Reviewing a nanobody against an IS110 family transposase

The starting design is a 120-residue nanobody that lays its CDR3 loop along a strand of the target, an IS110 family transposase sequence from Actinomycetes that may represent a single domain. All structures and binding outcomes here are computed predictions, not measurements. Numbering is sequential along each chain and follows no antibody scheme.

Target sequence: MEIVYPRVAAIDVHKKQVTVAIRTPGERAGQRRQQVRKLPTYHRSLREMAAWLVEQGVTHVAMEATGIYWKPVFHALSETDAGPLRP

Starting design: QVQLVESGGGLVQAGGSLRLSCAASGSFFSAYDMGWYRQAPGKQREVVATSDSGGRINYADSVKGRFTISRDNDKNTVDLQMNNLKPEDTADYYCRAMRVLRPGLFSFYWGQGTQVTVSS

Predicted starting complex, target first:
């Protein structure tokens, strides 16, 4: 089974900050475009990050974190919390 | 890979009902956590209802008792029955498939959406 993921994100999670790198197809054949953002680990920032991944058409997300700090990031990505988002 | 196509949106009067359907193509539908989401103009996309691969169902508080999500793994569909519709339910409705492939690796697929408009 071969899997090719043209639109992917890698998220490096720390207590106060996340680093998100998106790799997408570039303008020329065979080129890759990379975009990197650093965000505080506030709920609003994580929800905005999730919206950005949707906007960029990201279909696969790799996440690395130490300890429990991945949980709020996973919740933002999965949207399992049915409550309203903070503005 | 998974492709999702929503259908069933339209215009309905307040108090009415609509049934949305999401047809999934691709392998391993039963392994995906499925959900319905909506986005009203000028707002962020929000969860409406989810049906995970283990059969657990959750609803947003604003739709509990009015909306019902149902899933058919034989037909690769997930439906949203919407009853007693209100103007505030007006939005684009999106189907999502999500799967944990392994610890730390997730896949997400979205449909293109179907518009629901509820007139007062």
């Amino acid at each position: 089974m071969e899997i090719v993921y043209p639109r992917v994100a890698a998220i490096d999670v720390h207590k106060k900050q996340v680093t998100v790198a998106i790799r997408t197809p570039g303008e020329r054949a065979g080129q890759r475009r990379q975009q990197v953002r650093k965000l505080p680990t506030y709920h609003r920032s994580l929800r905005e990050m999730a919206a950005w991944l949707v906007e960029q058409g990201v279909t696969h997300v790799a996440m690395e974190a130490t300890g429990i700090y991945w949980k709020p990031v996973f919740h933002a990505l999965s949207e399992t919390d049915a409550g309203p988002l903070r503005p | 890979q998974v492709q999702l196509v929503e259908s069933g949106g339209g215009l309905v009067q307040a108090g009415g009902s609509l049934r949305l359907s999401c047809a999934a193509s691709g392998s391993f539908f039963s392994a995906y956590d499925m959900g319905w989401y909506r986005q009203a103009p000028g707002k962020q996309r929000e969860v409406v209802a989810t049906s995970d691969s283990g059969g657990r169902i959750n609803y947003a508080d604003s739709v509990k008792g009015r909306f019902t999500i149902s899933r058919d793994n034989d037909k690769n569909t997930v439906d949203l029955q919407m009853n007693n519709l209100k103007p505030e339910d007006t939005a684009d409705y999106y189907c999502r498939a999500m799967r944990v492939l392994r610890p730390g690796l997730f896949s997400f697929y979205w449909g293109q959406g179907t518009q629901v408009t509820v007139s007062s």

The binder's Gly104, Phe106 and Phe108 make backbone hydrogen bonds with the target's Met63, Val61 and Thr59, respectively, much as strands pair in a sheet. The two phenylalanines also cover hydrophobic side chains on that strand and a neighboring helix. The binder's Arg96 and Tyr37 hydrogen-bond to the backbone at the helix's end, and its Trp110 rests on the target's Val54. Each design is compared with the best so far, the incumbent, and its substitutions carry forward only if it takes that place.

The first design changes tyrosine 109 to phenylalanine in CDR3, and its predicted affinity stands below the incumbent's. The tyrosine lies against the target's Thr59, while the variant has no reliable pose. Only a hydroxyl is removed, so polarity may matter here, though the contacts do not show how.

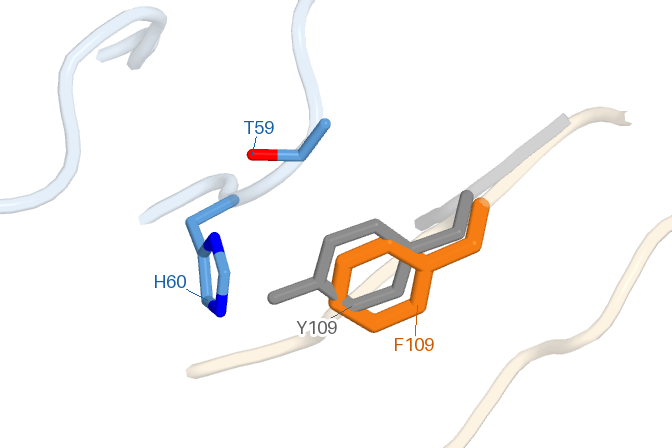
Tyrosine 109 to phenylalanine near the target's Thr59 and His60, with the old side chain gray, the new one orange and target residues blue. Here and below, any dashes link polar atoms that lie close in one sampled model; the discussion ignores those that don't recur across predictions.

The next design combines arginine 96 to serine, phenylalanine 106 to proline, serine 107 to threonine and phenylalanine 108 to leucine, all in CDR3. Predicted binding strongly favors the incumbent, and the variant cannot be placed with confidence. Proline lacks the backbone NH used in strand pairing, and serine probably cannot reach the target's Leu77 and Ser78 as arginine does. Either could hurt, but no single substitution can be blamed.

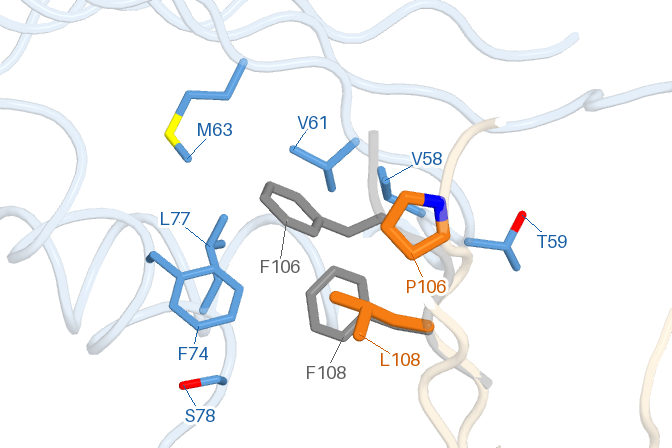
Phenylalanine 106 to proline and phenylalanine 108 to leucine, laid onto the earlier pose beside the target's Thr59, Val61, Met63, Phe74 and Leu77.

With leucine 101 to alanine and leucine 105 to isoleucine, the design shows greatly reduced binding in the prediction. In the incumbent's CDR3, Leu101 only grazes the target's Tyr5 and His60, and Leu105 sits on the target's Ala62. No dependable pose emerges. Lost bulk at one position or branching close to the backbone at the other could be responsible.

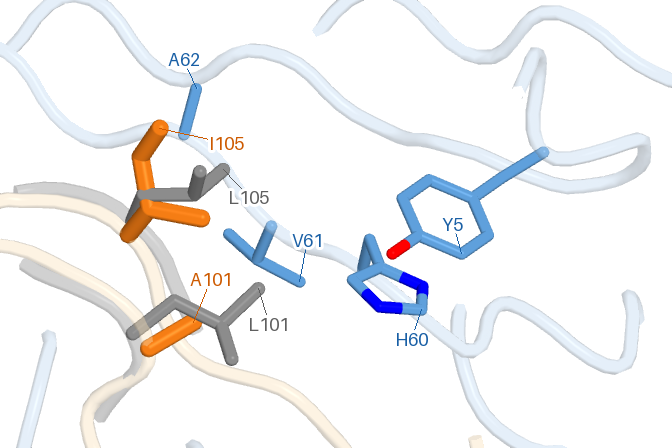
Leucine 105 to isoleucine and leucine 101 to alanine, with the target's Tyr5, His60, Val61 and Ala62.

Pairing arginine 96 to histidine with leucine 101 to valine is, in short, predicted to be far worse. The placement again becomes uncertain. Histidine is shorter than arginine and mostly uncharged, so it may fail to engage the backbone of the target's Leu77 and Ser78, although the smaller residue at binder position 101 could also contribute.

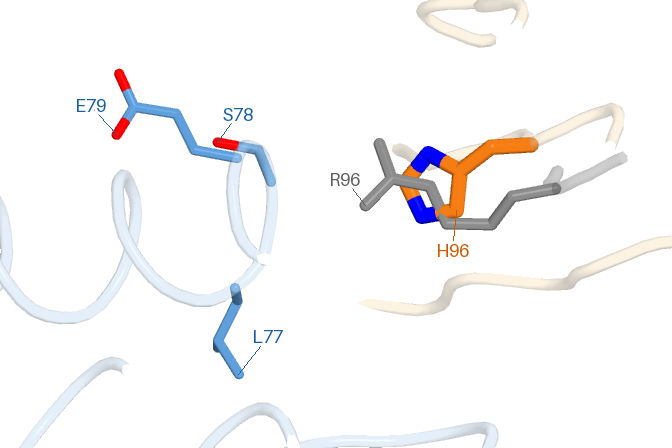
Arginine 96 to histidine beside the target's Leu77, Ser78 and Glu79.

Changing glycine 104 to methionine gives a design expected to associate about as readily as the incumbent. The backbone hydrogen bond to the target's Met63 survives, and the new side chain touches that residue and the target's Trp70. There appears to be room here, but filling it brings no clear gain, and glycine stays.

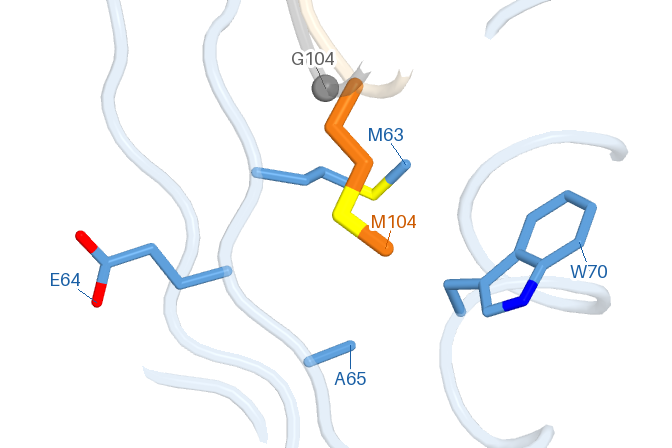
Glycine 104 to methionine near the target's Met63, Glu64, Ala65 and Trp70.

For serine 107 to tyrosine, the predicted verdict is a severely impaired binder. The serine fits against the target's His60, between the two phenylalanines that pair with the strand. The variant finds no trustworthy pose, perhaps because a large ring crowds this close approach.

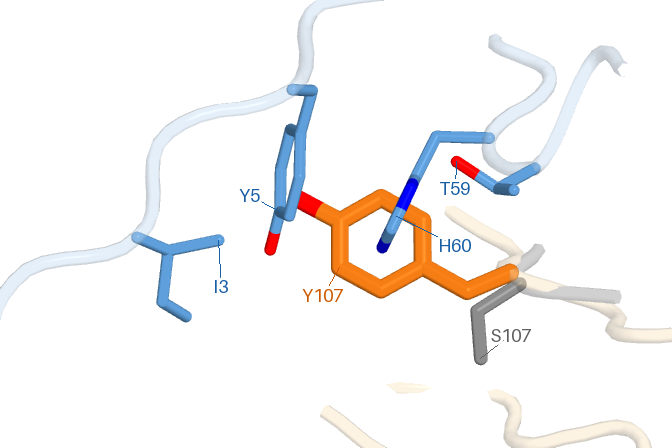
Serine 107 to tyrosine, laid onto the earlier pose with the target's Ile3, Tyr5, Thr59 and His60.

After phenylalanine 108 to threonine, modelled affinity is roughly level with the incumbent's. Threonine keeps the backbone bond to the target's Thr59 and leans on that residue, giving up the ring's contacts with the target's Val61 and Leu77. The pose shifts: the binder's Phe106 trades the target's Met63 for Leu77, and the binder's Asp33 forms a salt bridge with the target's Arg86. These gains may offset the lost ring. The substitution is not kept.

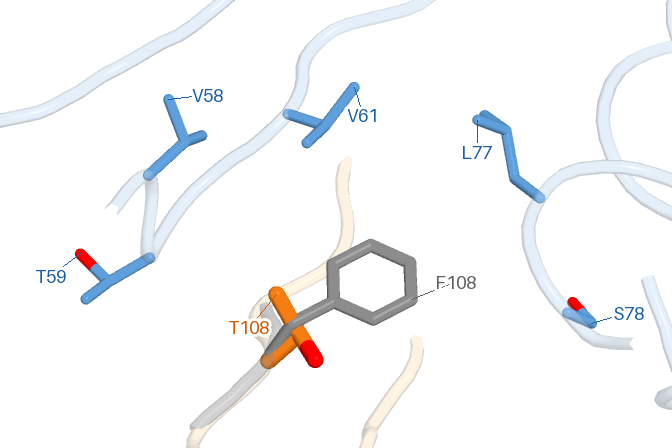
Phenylalanine 108 to threonine among the target's Val58, Thr59, Val61, Leu77 and Ser78.

Setting phenylalanine 106 to leucine against the incumbent, the advantage in predicted binding goes to the variant. Leucine retains the backbone bond to the target's Val61 and the contact with its Phe74, while exchanging packing on the target's Val61 and Met63 for Leu77. This hydrophobic patch seems not to require an aromatic ring. The design becomes the incumbent.

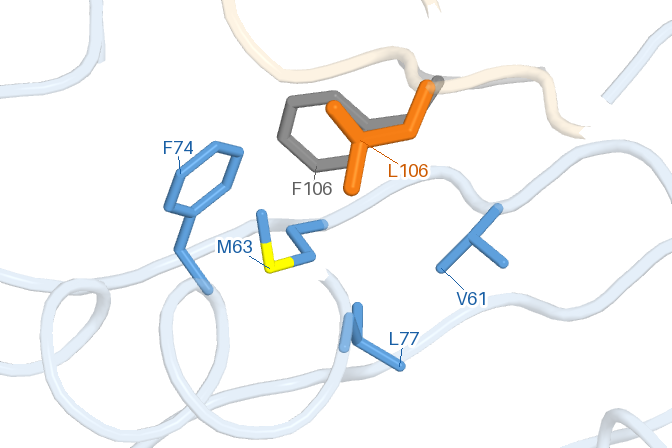
Phenylalanine 106 to leucine with the target's Val61, Met63, Phe74 and Leu77.

The design with serine 107 to proline shows sharply reduced binding in the calculation. The serine's contact with the target's His60 gives way to an unsettled pose. Proline restricts the backbone and may distort the paired stretch. Taken with the tyrosine result, this suggests a position that tolerates neither bulk nor a kink.

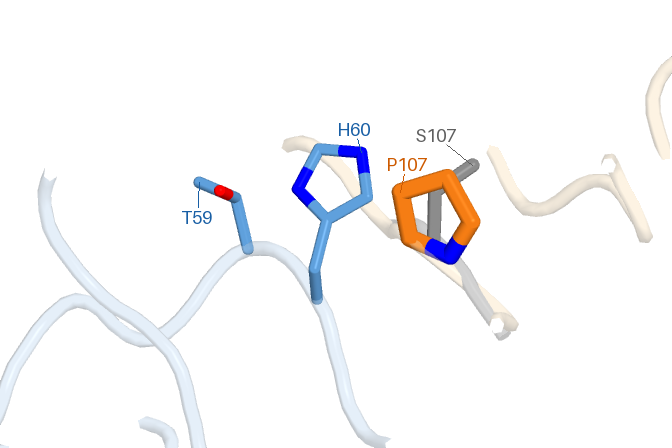
Serine 107 to proline, laid onto the earlier pose beside the target's Thr59 and His60.

Another design brings together aspartate 33 to leucine in CDR1, isoleucine 57 to threonine in CDR2, and leucine 105 to phenylalanine and leucine 106 to phenylalanine in CDR3. In a word, the prediction is better. Where Leu105 meets only the target's Ala62, Phe105 spreads across its Tyr5, His60, Val61 and Ala62. The restored Phe106 again covers the target's Val61, Met63 and Phe74. Elsewhere, the binder's Val47 gains the target's Glu79 and the binder's Met98 gains its Phe74, while positions 33 and 57 make no lasting contact. Broader packing is a plausible explanation, but the credit belongs to the set, and all four carry forward.

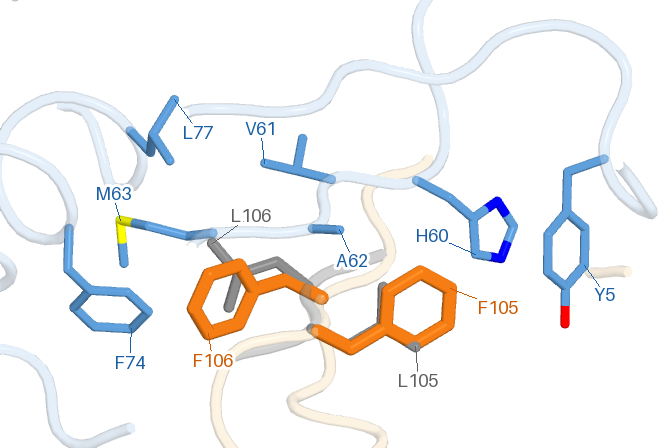
Leucine 106 to phenylalanine and leucine 105 to phenylalanine, with the target's Tyr5, His60 through Met63, Phe74 and Leu77.

Combining arginine 56 to valine, tyrosine 59 to tryptophan, valine 100 to alanine and phenylalanine 105 to tryptophan yields a design expected to associate far less readily than the incumbent. The first two positions, in CDR2, have no stable target contact beforehand, whereas the binder's Val100 lies on the target's Phe74 and its Phe105 covers the strand. The variant's pose is unresolved. Alanine may be too small or tryptophan 105 too large, but the effects cannot be separated.

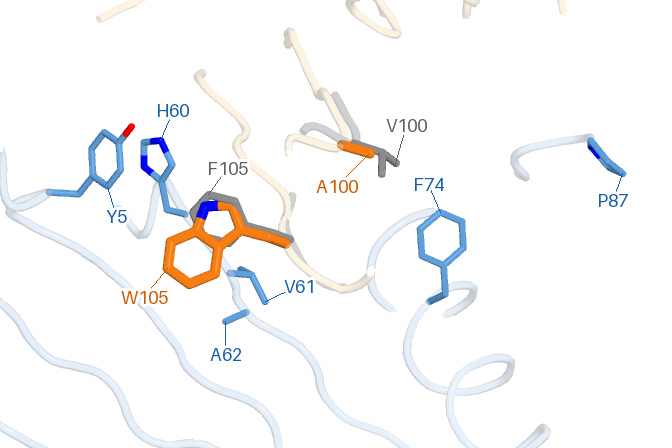
Phenylalanine 105 to tryptophan and valine 100 to alanine near the target's Tyr5, His60, Val61, Ala62 and Phe74.

Serine 53 to arginine, in CDR2, is assessed as an improved binder in the prediction and becomes the incumbent. Neither side chain touches the target consistently, so the contacts do not explain the gain.

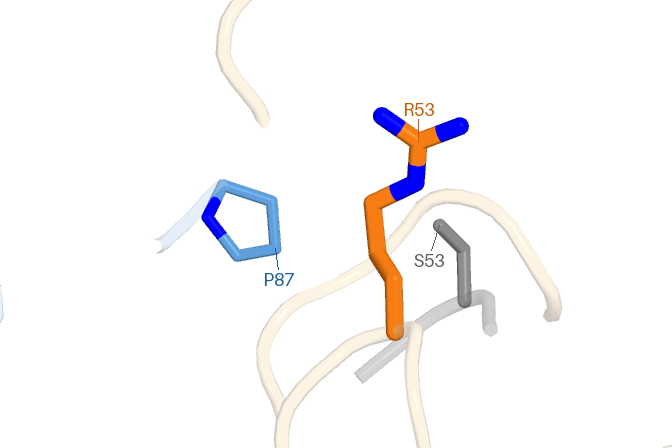
Serine 53 to arginine, shown with the target's Pro87.

With aspartate 52 to glycine and arginine 96 to lysine, computed affinity falls far below the incumbent's. Binder position 52, in CDR2, has no persistent contact in either form. Arginine hydrogen-bonds to the backbone of both Leu77 and Ser78 on the target, whereas lysine reaches only Leu77, and the pose moves. Arginine's broad guanidinium group may suit the helix end better than a lone amine, though the glycine could also loosen CDR2.

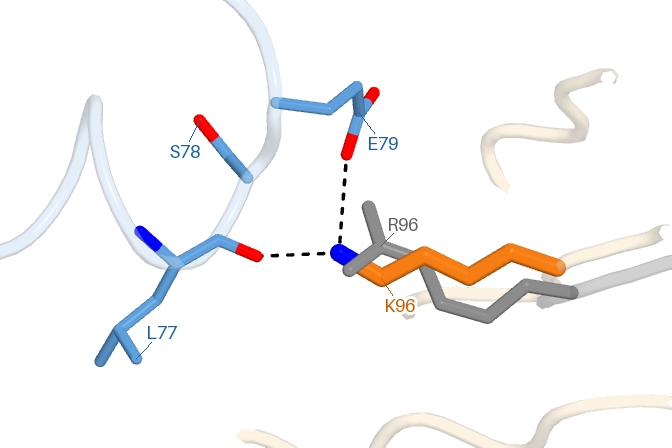
Arginine 96 to lysine beside the target's Leu77, Ser78 and Glu79.

When leucine 33 to aspartate restores the starting residue, predicted binding favors the incumbent by a wide margin. Leucine merely brushes the target's Thr80, and aspartate holds no contact, yet the binder repositions. Its Met98 leaves the target's Ser78 and its Val100 leaves the target's Phe74. New hydrogen bonds, from the binder's Tyr37 to the target's Ser78 backbone and the binder's Gln44 to the target's Arg47, do not compensate, nor does the binder's Tyr109 settling on the target's Thr59. This single substitution shows that Leu33 matters in this background, perhaps by supporting hydrophobic packing that a charge disturbs.

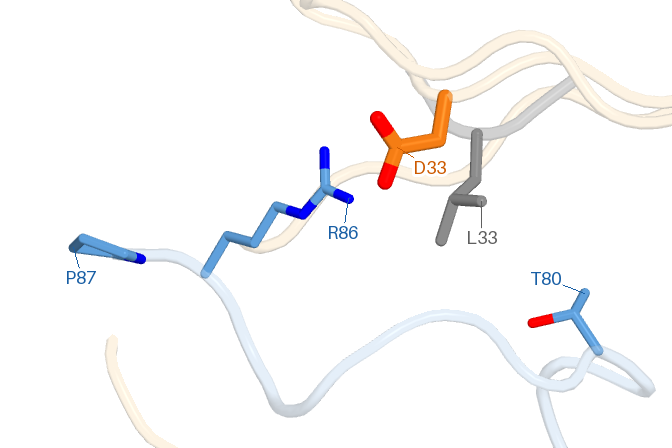
Leucine 33 to aspartate with the target's Thr80, Arg86 and Pro87.

The design carrying threonine 50 to alanine, in CDR2, shows improved binding in the prediction and is kept. Threonine only skims the target's Glu79 and Thr80. Alanine sits against Glu79, and the binder's Leu33 now reaches the target's Phe74. The smaller side chain probably lets the surfaces settle closer together.

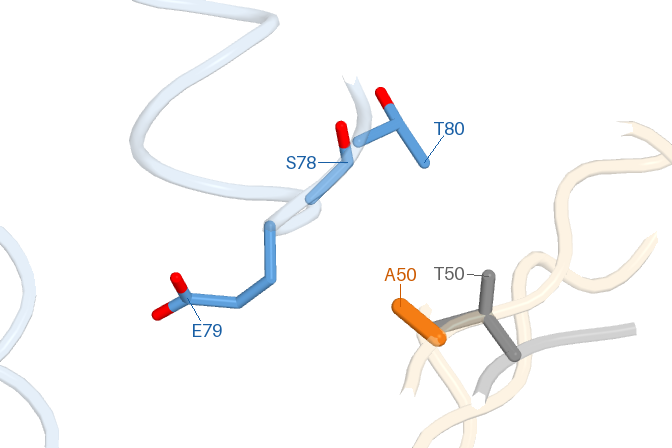
Threonine 50 to alanine beside the target's Ser78, Glu79 and Thr80.

Phenylalanine 28 to threonine together with phenylalanine 106 to tyrosine is, simply put, predicted to be better, and both are retained. Binder position 28, in CDR1, has no regular contact before or after. Tyr106 keeps the backbone bond to the target's Val61 and the same packing on its Val61, Met63, Phe74 and Leu77. The unchanged contacts neither explain the gain nor reveal which substitution supplies it.

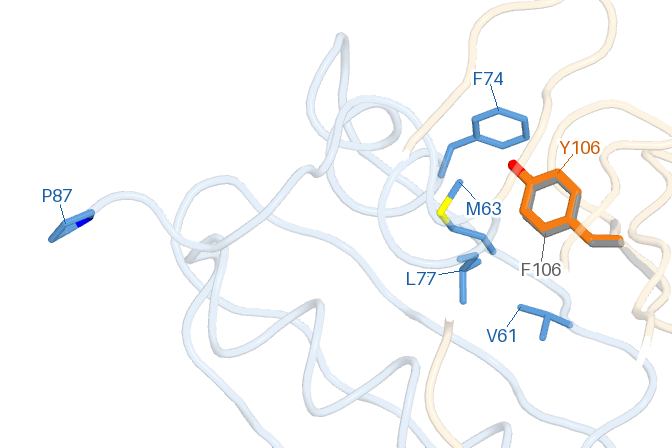
Phenylalanine 106 to tyrosine with the target's Val61, Met63, Phe74, Leu77 and Pro87.

That design is the best overall, with a confidently modelled interface and predicted binding far better than the start's. It differs from the start at Thr28, Leu33, Ala50, Arg53, Thr57, Phe105 and Tyr106.

Final design: QVQLVESGGGLVQAGGSLRLSCAASGSTFSAYLMGWYRQAPGKQREVVAASDRGGRTNYADSVKGRFTISRDNDKNTVDLQMNNLKPEDTADYYCRAMRVLRPGFYSFYWGQGTQVTVSS

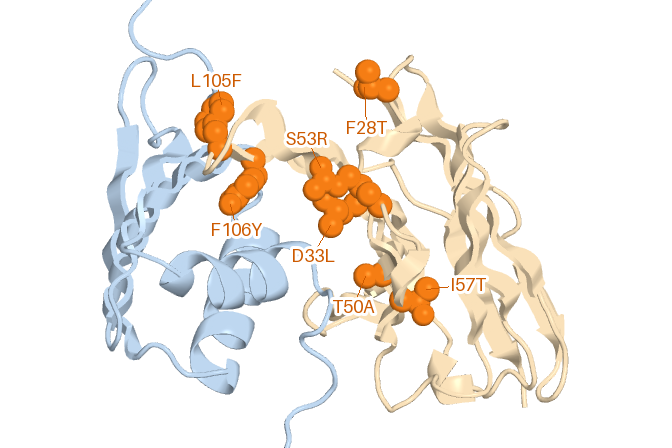
The whole final complex, with the target pale blue, the binder pale orange and side chains that differ from the start as orange spheres.

For this target, the predictions favor a CDR3 that pairs through the backbone of positions 104, 106 and 108 with the target's Met63, Val61 and Thr59. Along that stretch they favor a largely hydrophobic side chain at 106 facing the target's Phe74 and Leu77, a small serine at 107 and, as part of a combined change, phenylalanine at 105. Positions 104 and 108 appear more forgiving. The binder's Leu33, Met98 and Val100 complete the hydrophobic cover over the target's Phe74, and its Arg45 and Trp110 rest on the target's Val54.

At the helix end, the predictions favor arginine at binder position 96 to bond with the target's backbone. Just beyond, they favor a small alanine at 50 against the target's Glu79, which the binder's Tyr37 and Asn58 hold by hydrogen bonds. Arg53 and Tyr109 are also preferred, for reasons the contacts leave open. The predictions disfavor aspartate at 33 beside the developed interface, and proline or a bulky ring at 107. Every design that replaces Arg96 or shrinks Val100 or Leu101 also fares much worse, though always with other substitutions present.